The target is a bacterial DUF4258 domain-containing protein, or possibly one domain of it: MEIIYRQHAIKRMHERGISEEEIEQAIASGAVIENYPNDTPFASALLLGMAGARAIHVVFADDFQDDIRIIITVYVPDCTIWNEDLKTRRQI

The starting binder was a nanobody: QVQLQESGGGLVQAGGSLRLSCVASGRSIERYETVWFRQAPGKERKFVAAIDLGGPFYAESVKGRFTISRDNAKNTVHLQMNSLKPEDTAVYYCHSESLTTGDEYWGKGTQVTVSS

In silico complex, binder last:
């Protein structure tokens, strides 16, 4: 499966200081924590993974026809939005 | 299809505060990136602040004074503007981009005028 990056993801990698290597490490050892089956043109998912001690959220979609994974965006989870497990959103 | 409507602009004295709102209709914007831009007369449009699931980002000129936030229940993004300065005078535009399709949507803008 080839991995490609949307322009938005590349911009966010630059702004947030997240390298391609860190994203690959997070994907390799991480787990999907949310699914978005109604997203178009392809269903997307949120993955939580680690690059060293750094927790990273990766939003991606798989195009199974062309056997590619599209990286949509990446970020370090904000603790004011996410609970300590980094898997569920905080309630107000 | 998303439609954006800004509100909350107006005239305020320097040192004052305003709260802008960008209300989206159509689809939930929780997983969209929403950005505030501003444009002063005769100037290029400039980035002010953005918010997505990774949290907020700010232009250096507004850090510590402006706060961007999202209310998913109301499908609304807010820009709290404190300690306003005359150089903050501009039309403020709301912009949203779908993180899955790349579709972009713009509001019509709201005027903010800060007098000394």
């Amino acid at each position: 499966m080839e991995i490609i990056y949307r322009q938005h993801a590349i911009k966010r990698m630059h702004e947030r200081g997240i390298s391609e290597e860190e994203i690959e490490q997070a994907i390799a050892s991480g787990a999907v924590i949310e699914n978005y089956p109604n997203d178009t043109p392809f269903a997307s998912a949120l993955l939580l993974g680690m690059a060293g001690a750094r927790a990273i959220h990766v939003v991606f979609a798989d195009d199974f026809q062309d056997d590619i994974r599209i990286i949509i965006t990446v970020y370090v989870p904000d603790c004011t939005i996410w609970n300590e497990d980094l898997k569920t959103r905080r309630q107000i | 299809q998303v439609q954006l409507q800004e509100s909350g602009g107006g005239l305020v004295q320097a040192g004052g505060s305003l709260r802008l709102s960008c209300v989206a209709s159509g689809r939930s914007i929780e997983r969209y990136e929403t950005v505030w831009f501003r444009q002063a007369p005769g100037k290029e449009r400039k980035f002010v602040a953005a918010i997505d699931l990774g949290g907020p980002f700010y232009a250096e000129s507004v850090k510590g004074r402006f706060t961007i936030s999202r209310d998913n229940a109301k499908n609304t993004v807010h820009l709290q503007m404190n300690s306003l300065k005359p150089e903050d005078t501009a039309v403020y535009y709301c912009h949203s981009e779908s993180l899955t399709t790349g579709d972009e949507y713009w509001g019509k803008g709201t005027q903010v005028t800060v007098s000394s």

The site combined a largely basic helical patch of the target (His8, Arg12, Glu15, Arg16), strand residues such as Tyr36, Ile72 and Tyr75, and the surrounding loops. In the nanobody's CDR1, Glu30, Arg31 and Glu33 formed salt bridges with target Arg89, Asp39 and Arg12, respectively. CDR2 lay against target Arg12, Arg16 and Tyr75, while CDR3 reached target Arg6, His8, Asp39 and Thr40.

Numbering runs sequentially along each chain and follows no antibody scheme. Every structure and binding effect described here was predicted by computation, and none was measured. Each step made one or more swaps in the parent, the best nanobody up to that point.

Step 1 was E97F + T101D, both in CDR3. Glu97 had only grazed target Arg6 and His8, and Thr101 had rested on target Thr40. Predicted affinity was higher, and this design became the parent. Phe97 settled against target Arg6, His8 and Ile72, while Asp101 kept little contact. The nanobody shifted, giving its Glu33 hydrogen bonds to target His8 and Thr73 at the cost of contacts made by its Glu30 and Leu99. An aromatic ring probably covered this patch better than a carboxylate, although neither swap was tested alone.

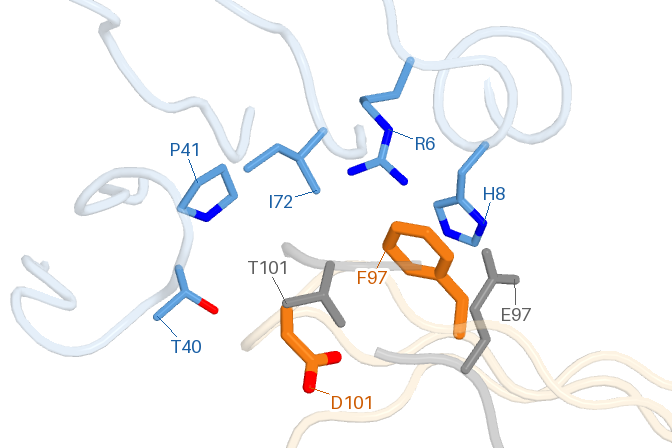
E97F + T101D beside target Arg6, His8, Thr40 and Ile72, with old side chains in gray, new ones in orange and target residues in blue. Here and below, any dashes link polar atoms that lie close in one sampled model; some don't hold up in repeat predictions, and the text doesn't count them.

Step 2, D52N + F97I, changed an aspartate that paired with target Arg16 and touched Tyr75, along with the ring lying on target Arg6, His8 and Ile72. The variant was predicted to bind far more weakly and was dropped. It could not be placed reliably on the target. Asparagine lacks the charge for a salt bridge and isoleucine lacks a flat face, so either could have been responsible.

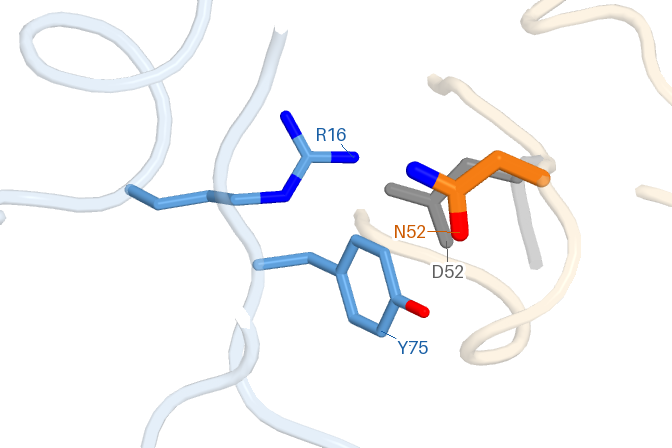
D52N, overlaid on the parent's pose, with target Arg16 and Tyr75.

In step 3, R31K + G54T replaced Arg31, which lay on target Tyr36 and paired with Asp39, and Gly54, which shared a backbone hydrogen bond with target Asp78. The result was a large predicted loss, and the parent stayed. No dependable structure emerged. Lysine keeps the charge but loses arginine's planar tip, while threonine may have crowded the CDR2 turn.

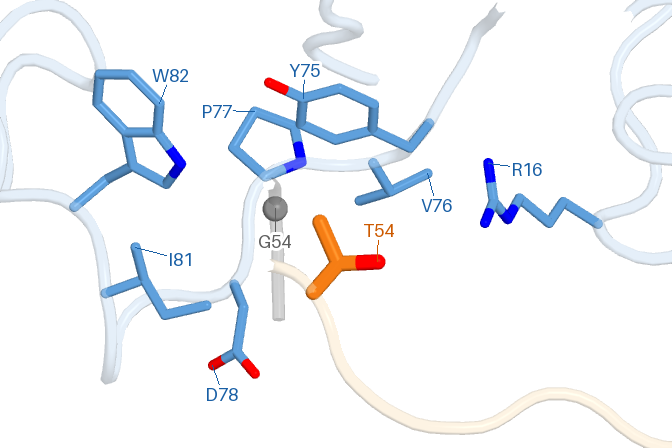
G54T among target Arg16, Tyr75, Asp78 and Trp82.

Step 4 tried L53Y + F97L. Leu53 had sat against target Tyr75 with its backbone bonded to Trp82, and Phe97 still covered target Arg6, His8 and Ile72. This was a much poorer predicted binder and was set aside. Its pose was uncertain, but tyrosine may have been too large for one position, or leucine too small for the other.

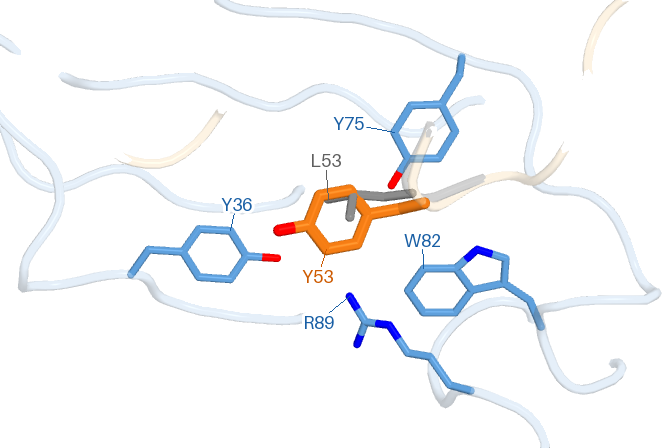
L53Y, laid onto the parent's pose, near target Tyr36, Tyr75, Trp82 and Arg89.

Step 5 made the single swap G55Q, at a glycine that lightly brushed target Asp78 and Ile81. Predicted affinity was lower, so the parent was retained. The model gave no trustworthy contacts to explain this, though losing glycine's flexibility may have strained the loop in this sequence context.

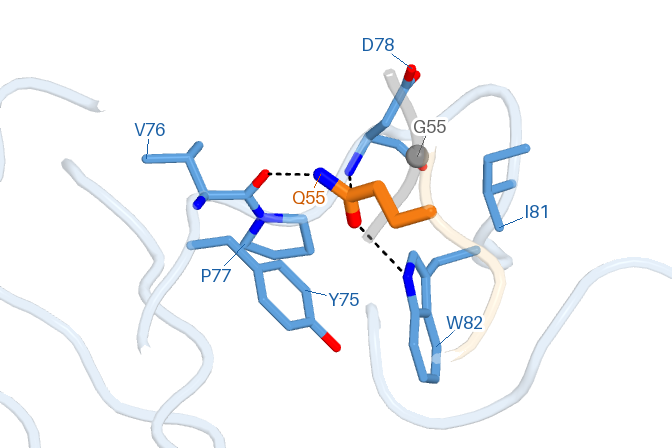
G55Q beside target Val76, Pro77, Asp78 and Ile81.

Step 6 combined G55Q + F57T + G102K. Gly55 lay near target Asp78 and Ile81, Phe57 leaned on target Glu15 and Arg16, and the Gly102 backbone bonded to target Arg6. The combination was predicted to bind more tightly and was carried forward.

Gln55 used its backbone to hydrogen-bond with target Arg16 and Val76, and it rested on Asp78. Thr57 kept contact with target Arg16. Lys102 retained the bond to target Arg6 and added a salt bridge to Asp39, a hydrogen bond to the Thr40 backbone and packing against Ile72. Binder Leu53 gained contact with target Ile81 and Trp82, while binder Gly54 lost its backbone bond. Since G55Q alone had been unfavorable, its partners presumably outweighed its cost or changed how it fitted.

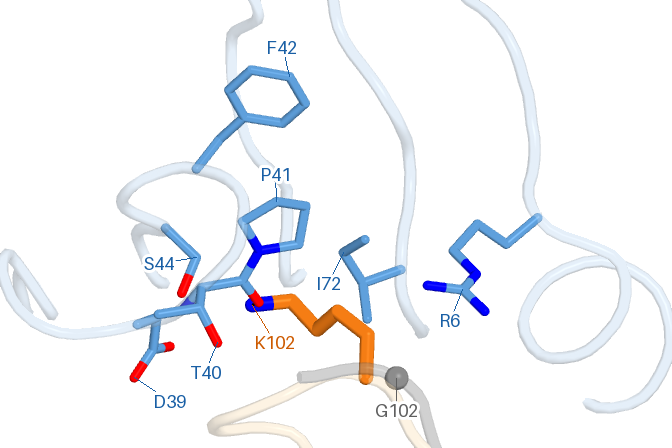
G102K with target Arg6, Asp39, Thr40 and Ile72.

Step 7, G54D, altered a glycine now in loose contact with target Arg16 and the stretch from Tyr75 to Asp78. The design was predicted to bind far worse and was discarded. No clear binding mode was found. There may have been no room for a side chain, and an acid could also have been repelled by target Asp78.

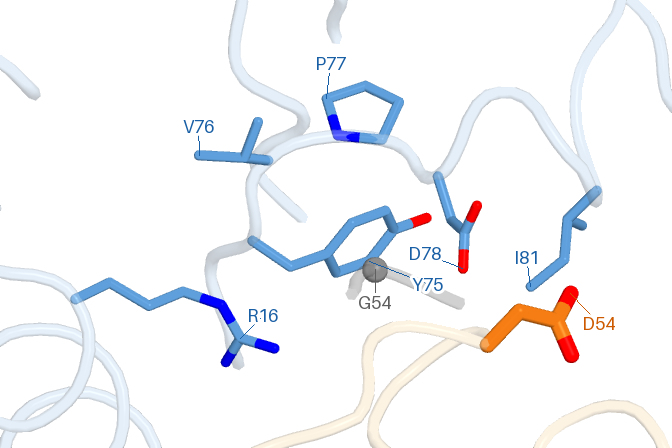
G54D, superposed on the parent's pose, near target Arg16, Tyr75 and Asp78.

Step 8 was L53K + G54R + D101Y. Leu53 had nestled among target Tyr75, Ile81 and Trp82, Gly54 had skirted the same region, and Asp101 had just reached target Thr40. Predicted affinity was much lower, and none of the swaps was kept. The complex was poorly defined, perhaps because two long, charged side chains had been put against a mostly hydrophobic surface.

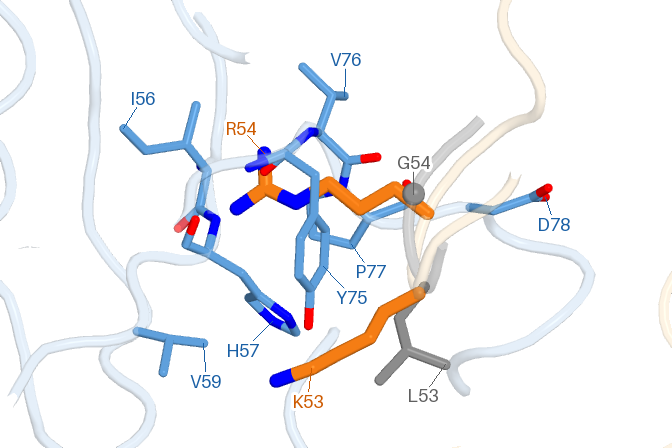
L53K + G54R, placed on the parent's pose, with target Val59, Tyr75 and Asp78.

In step 9, D52S + D101S removed two acids, the first paired with target Arg16 and the second in faint contact with target Thr40. A large predicted loss left the parent in place. With no reliable pose to inspect, the missing salt bridge is the likelier cause, since Asp101 had done little at the interface.

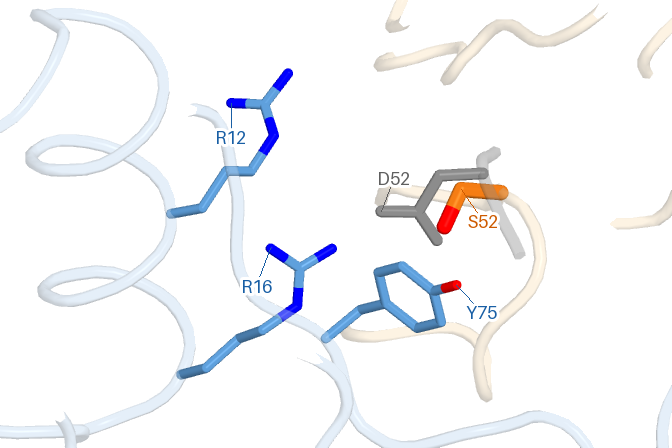
D52S beside target Arg12, Arg16 and Tyr75.

Step 10 tested L53H alone, at the leucine lodged against target Tyr75, Ile81 and Trp82. The variant was predicted to bind much more weakly and was rejected. Its placement was unresolved, but this time the loss belonged to position 53. A rigid, polar ring probably fitted those neighbors less well than leucine's flexible hydrocarbon.

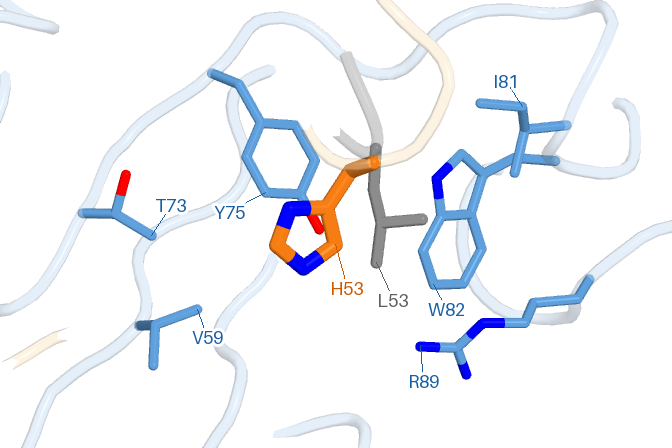
L53H, overlaid on the parent's pose, among target Tyr75, Ile81 and Trp82.

Step 11, D103S, changed a CDR3 residue with no lasting contact to the target. It gave a predicted gain and was adopted. Ser103 made no steady contact either. Elsewhere, binder Gln55 gained packing against target Val76, and binder Lys102 lost its salt bridge to target Asp39. These changes do not readily explain the gain.

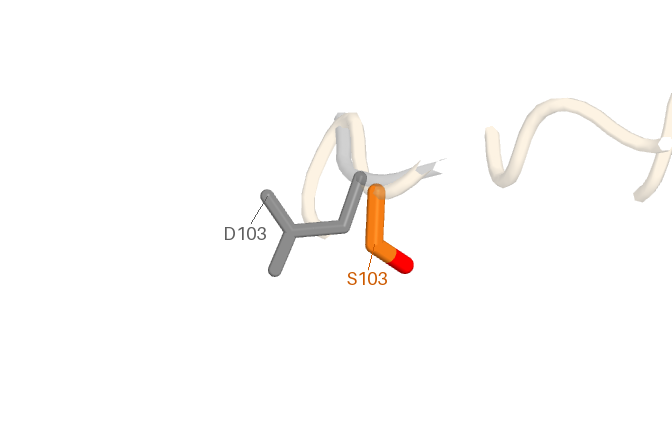
D103S, with no target residue close enough to be drawn.

Step 12 made E33S, shortening a glutamate that had touched and hydrogen-bonded to target His8 and Thr73. The design was predicted to bind better and became the parent. Ser33 only skimmed target His8 and Arg12, so the contacts offer no direct explanation. One possibility is that burying this acid, with binder Asp52 already serving the nearby Arg16 of the target, had cost more than its hydrogen bonds repaid.

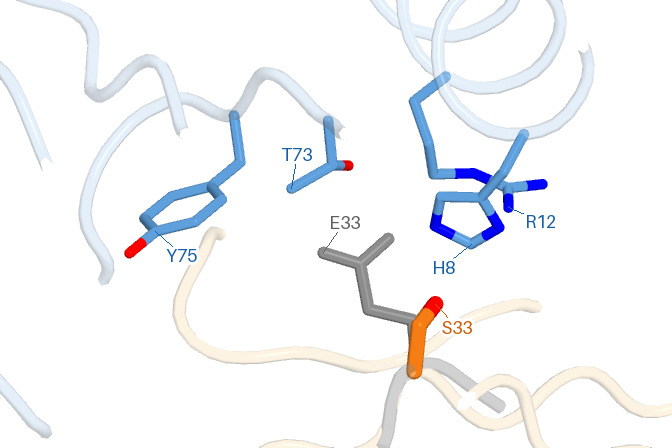
E33S with target His8, Arg12, Thr73 and Tyr75.

Step 13 was D52V, at the aspartate that paired with target Arg16 and lay against Tyr75. It produced a far poorer predicted binder, which was not kept. No convincing pose was obtained. With serine at position 33, the swap probably left the target's basic patch without an acidic partner.

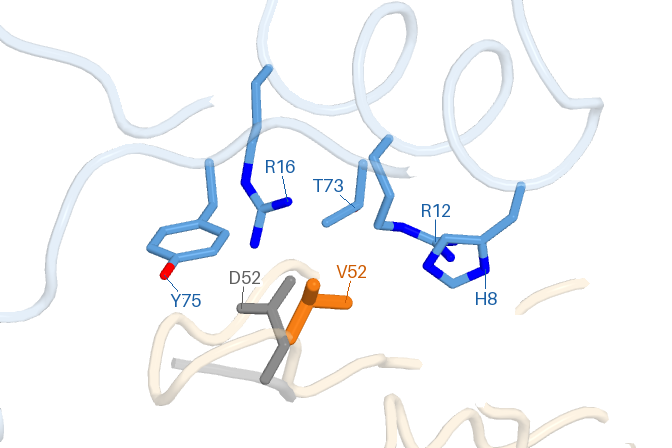
D52V, laid onto the parent's pose, near target Arg12, Arg16 and Tyr75.

Step 14 combined Y32D + S33E + D52V. Tyr32 had no persistent target contact, Ser33 grazed target His8 and Arg12, and Asp52 held the salt bridge to target Arg16. Predicted affinity was higher, and all three swaps passed into the parent.

The pose shifted, and the restored Glu33 took over the bridge to target Arg16, also bonding to His8 and Thr73 and lying against Arg12. Val52 rested on target Tyr75, while Asp32 made no steady contact. Binder Leu53 left target Trp82, gaining packing on Leu46 and a backbone bond to Arg89, which lost its salt bridge to binder Glu30. Together with the previous two steps, this suggests that one well-placed acid was enough for the basic patch, and that valine suited position 52 once position 33 supplied the charge. A contribution from Y32D cannot be excluded.

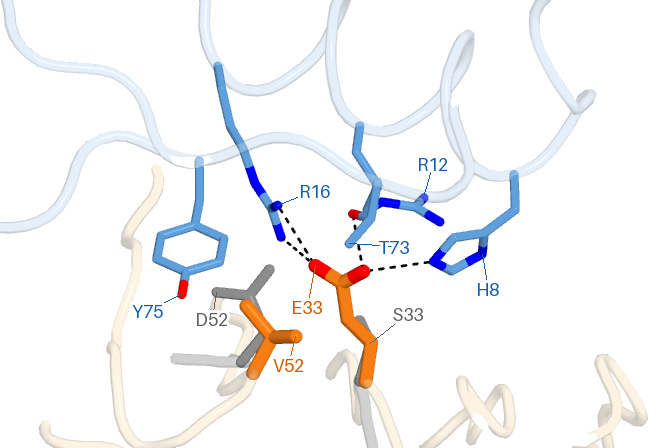
S33E + D52V beside target His8, Arg12, Arg16, Thr73 and Tyr75.

Step 15 tried L53I + F97W + K102T. Leu53 had contacted target Leu46 and Tyr75, and Phe97 target His8 and Ile72. Lys102 had stretched along target Arg6 and Ile72 and bonded to the Thr40 backbone. The variant was predicted to bind much worse and was abandoned. It had no well-defined pose. Isoleucine's earlier branch, tryptophan's bulk and threonine's short reach could each have spoiled the fit.

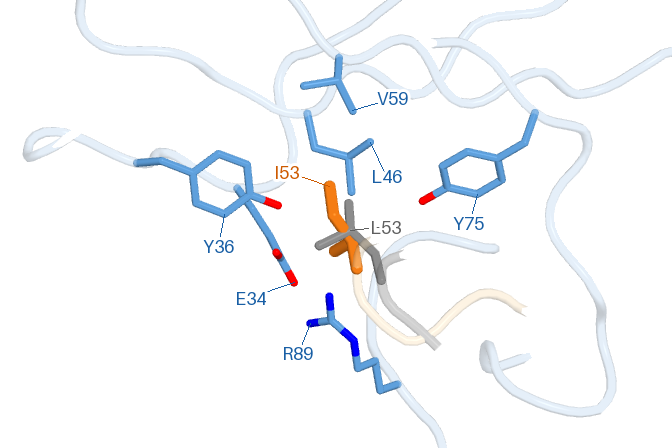
L53I among target Tyr36, Leu46, Val59, Tyr75 and Arg89.

In step 16, L99I replaced a leucine in light contact with target Asp39, Ser44, Ile72 and Thr73. This brought a predicted loss, so leucine stayed. Ile99 made similarly faint contacts, with target Asp39, Val59 and Thr73. Those say little about the cause, though branching close to the backbone may have disturbed CDR3.

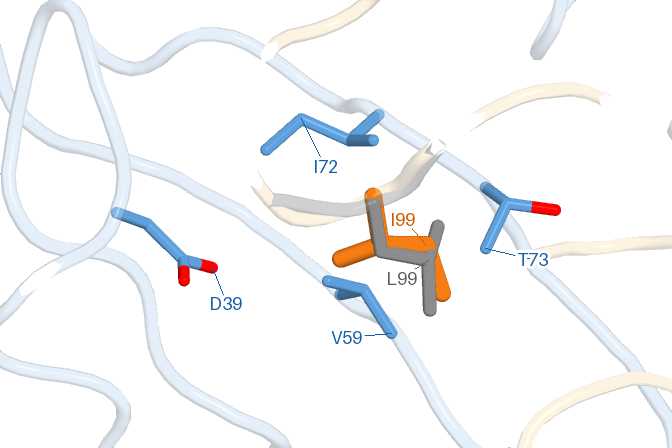
L99I with target Asp39, Val59, Ile72 and Thr73.

Step 17 was R31P + T100Q + D101L. Arg31 still engaged target Tyr36 and Asp39, Thr100 shared a backbone hydrogen bond with target Thr40, and Asp101 brushed that same threonine. Predicted affinity was far lower, and the parent was unchanged. The new contacts could not be established, but proline cannot form arginine's salt bridge and may also have bent CDR1.

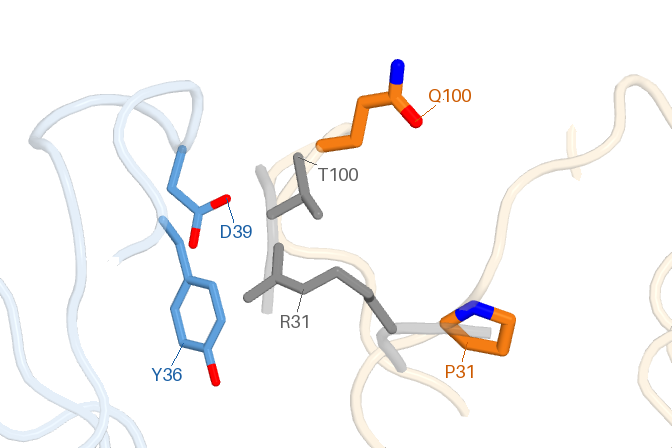
R31P + T100Q, superposed on the parent's pose, with target Tyr36 and Asp39.

Step 18, R31W + V35W, replaced the same arginine on target Tyr36 and Asp39, plus a valine that scarcely reached target Arg12. The design was predicted to bind far more weakly and was dropped. Its position on the target was uncertain. Loss of the charge pair, crowding by the large rings, or both may have been to blame.

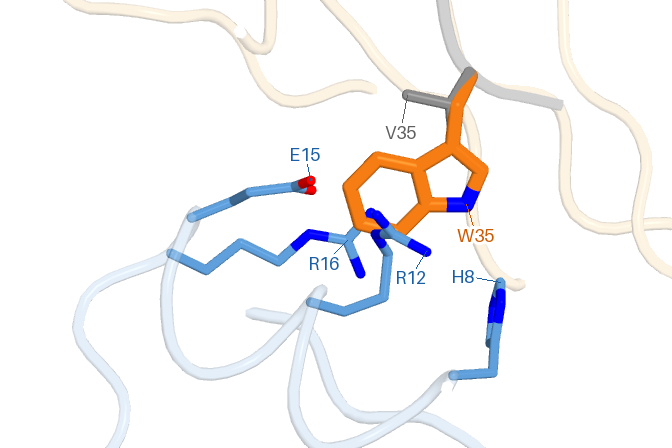
V35W, placed on the parent's pose, near target His8, Arg12, Glu15 and Arg16.

Step 19 made R31Y + E33D. Arg31 had held target Tyr36 and Asp39, while Glu33 had linked target His8, Arg12, Arg16 and Thr73. The outcome was a large predicted loss, and the parent stood. No credible complex emerged. Tyrosine offers no positive charge, and aspartate, one carbon shorter than glutamate, may have fallen short of its partners.

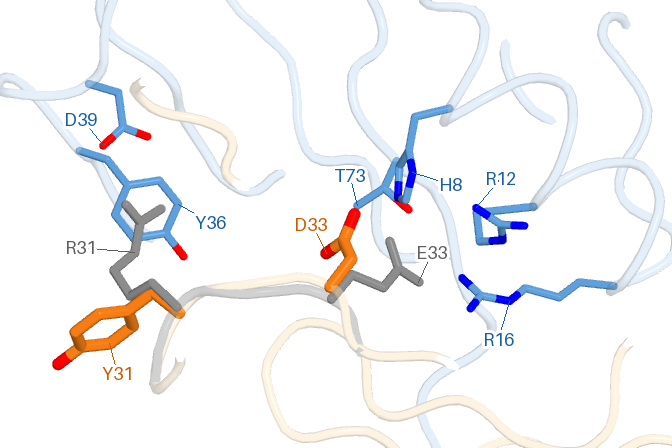
R31Y + E33D, overlaid on the parent's pose, with target His8, Arg16, Tyr36, Asp39 and Thr73.

The best design overall was the one from step 14, predicted to bind far more tightly than the starting nanobody and modelled with a confident interface. It carried Y32D + D52V + G55Q + F57T + E97F + T101D + G102K + D103S, with position 33 back at its original glutamate.

Its sequence was: QVQLQESGGGLVQAGGSLRLSCVASGRSIERDETVWFRQAPGKERKFVAAIVLGQPTYAESVKGRFTISRDNAKNTVHLQMNSLKPEDTAVYYCHSFSLTDKSEYWGKGTQVTVSS

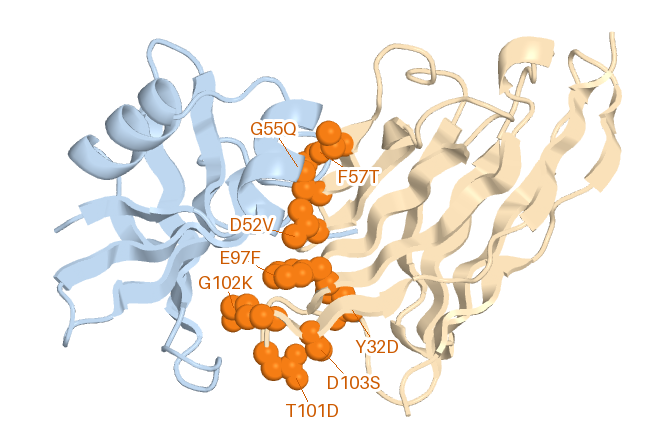
The whole final complex, with the target in pale blue, the binder in pale orange and side chains that differ from the start as orange spheres.

Against this target, the predictions favor a binder that brings an acid to the basic helical patch and sets hydrophobic side chains on the strands. Binder Glu33 supplied that acid in the best design, pairing with target Arg16 and bonding to His8 and Thr73. The hydrophobic contacts came from aliphatic Val52 and Leu53 on target Tyr75, with the leucine also reaching Leu46, and from Phe97 on target His8 and Ile72.

Around that center, the predictions favor long, basic side chains: Arg31 at target Tyr36 and Asp39, and Lys102 at target Ile72 and the Thr40 backbone. Binder Gln55 added hydrogen bonds to target Asp78, and binder Thr100 a backbone bond to target Thr40. The nanobody's Thr57 and framework Phe47 rested on target Arg16 and Glu15, respectively.

The clearest things to avoid, each a predicted loss as a single swap, are removing the only acid at binder positions 33 and 52, and placing histidine at 53, aspartate at 54 or isoleucine at 99. Gln55 was favored only alongside other swaps. Every variant that replaced binder Arg31, Leu53, Gly54 or Phe97 was a much poorer predicted binder, so all four are worth keeping, although Arg31 and Phe97 were never replaced alone.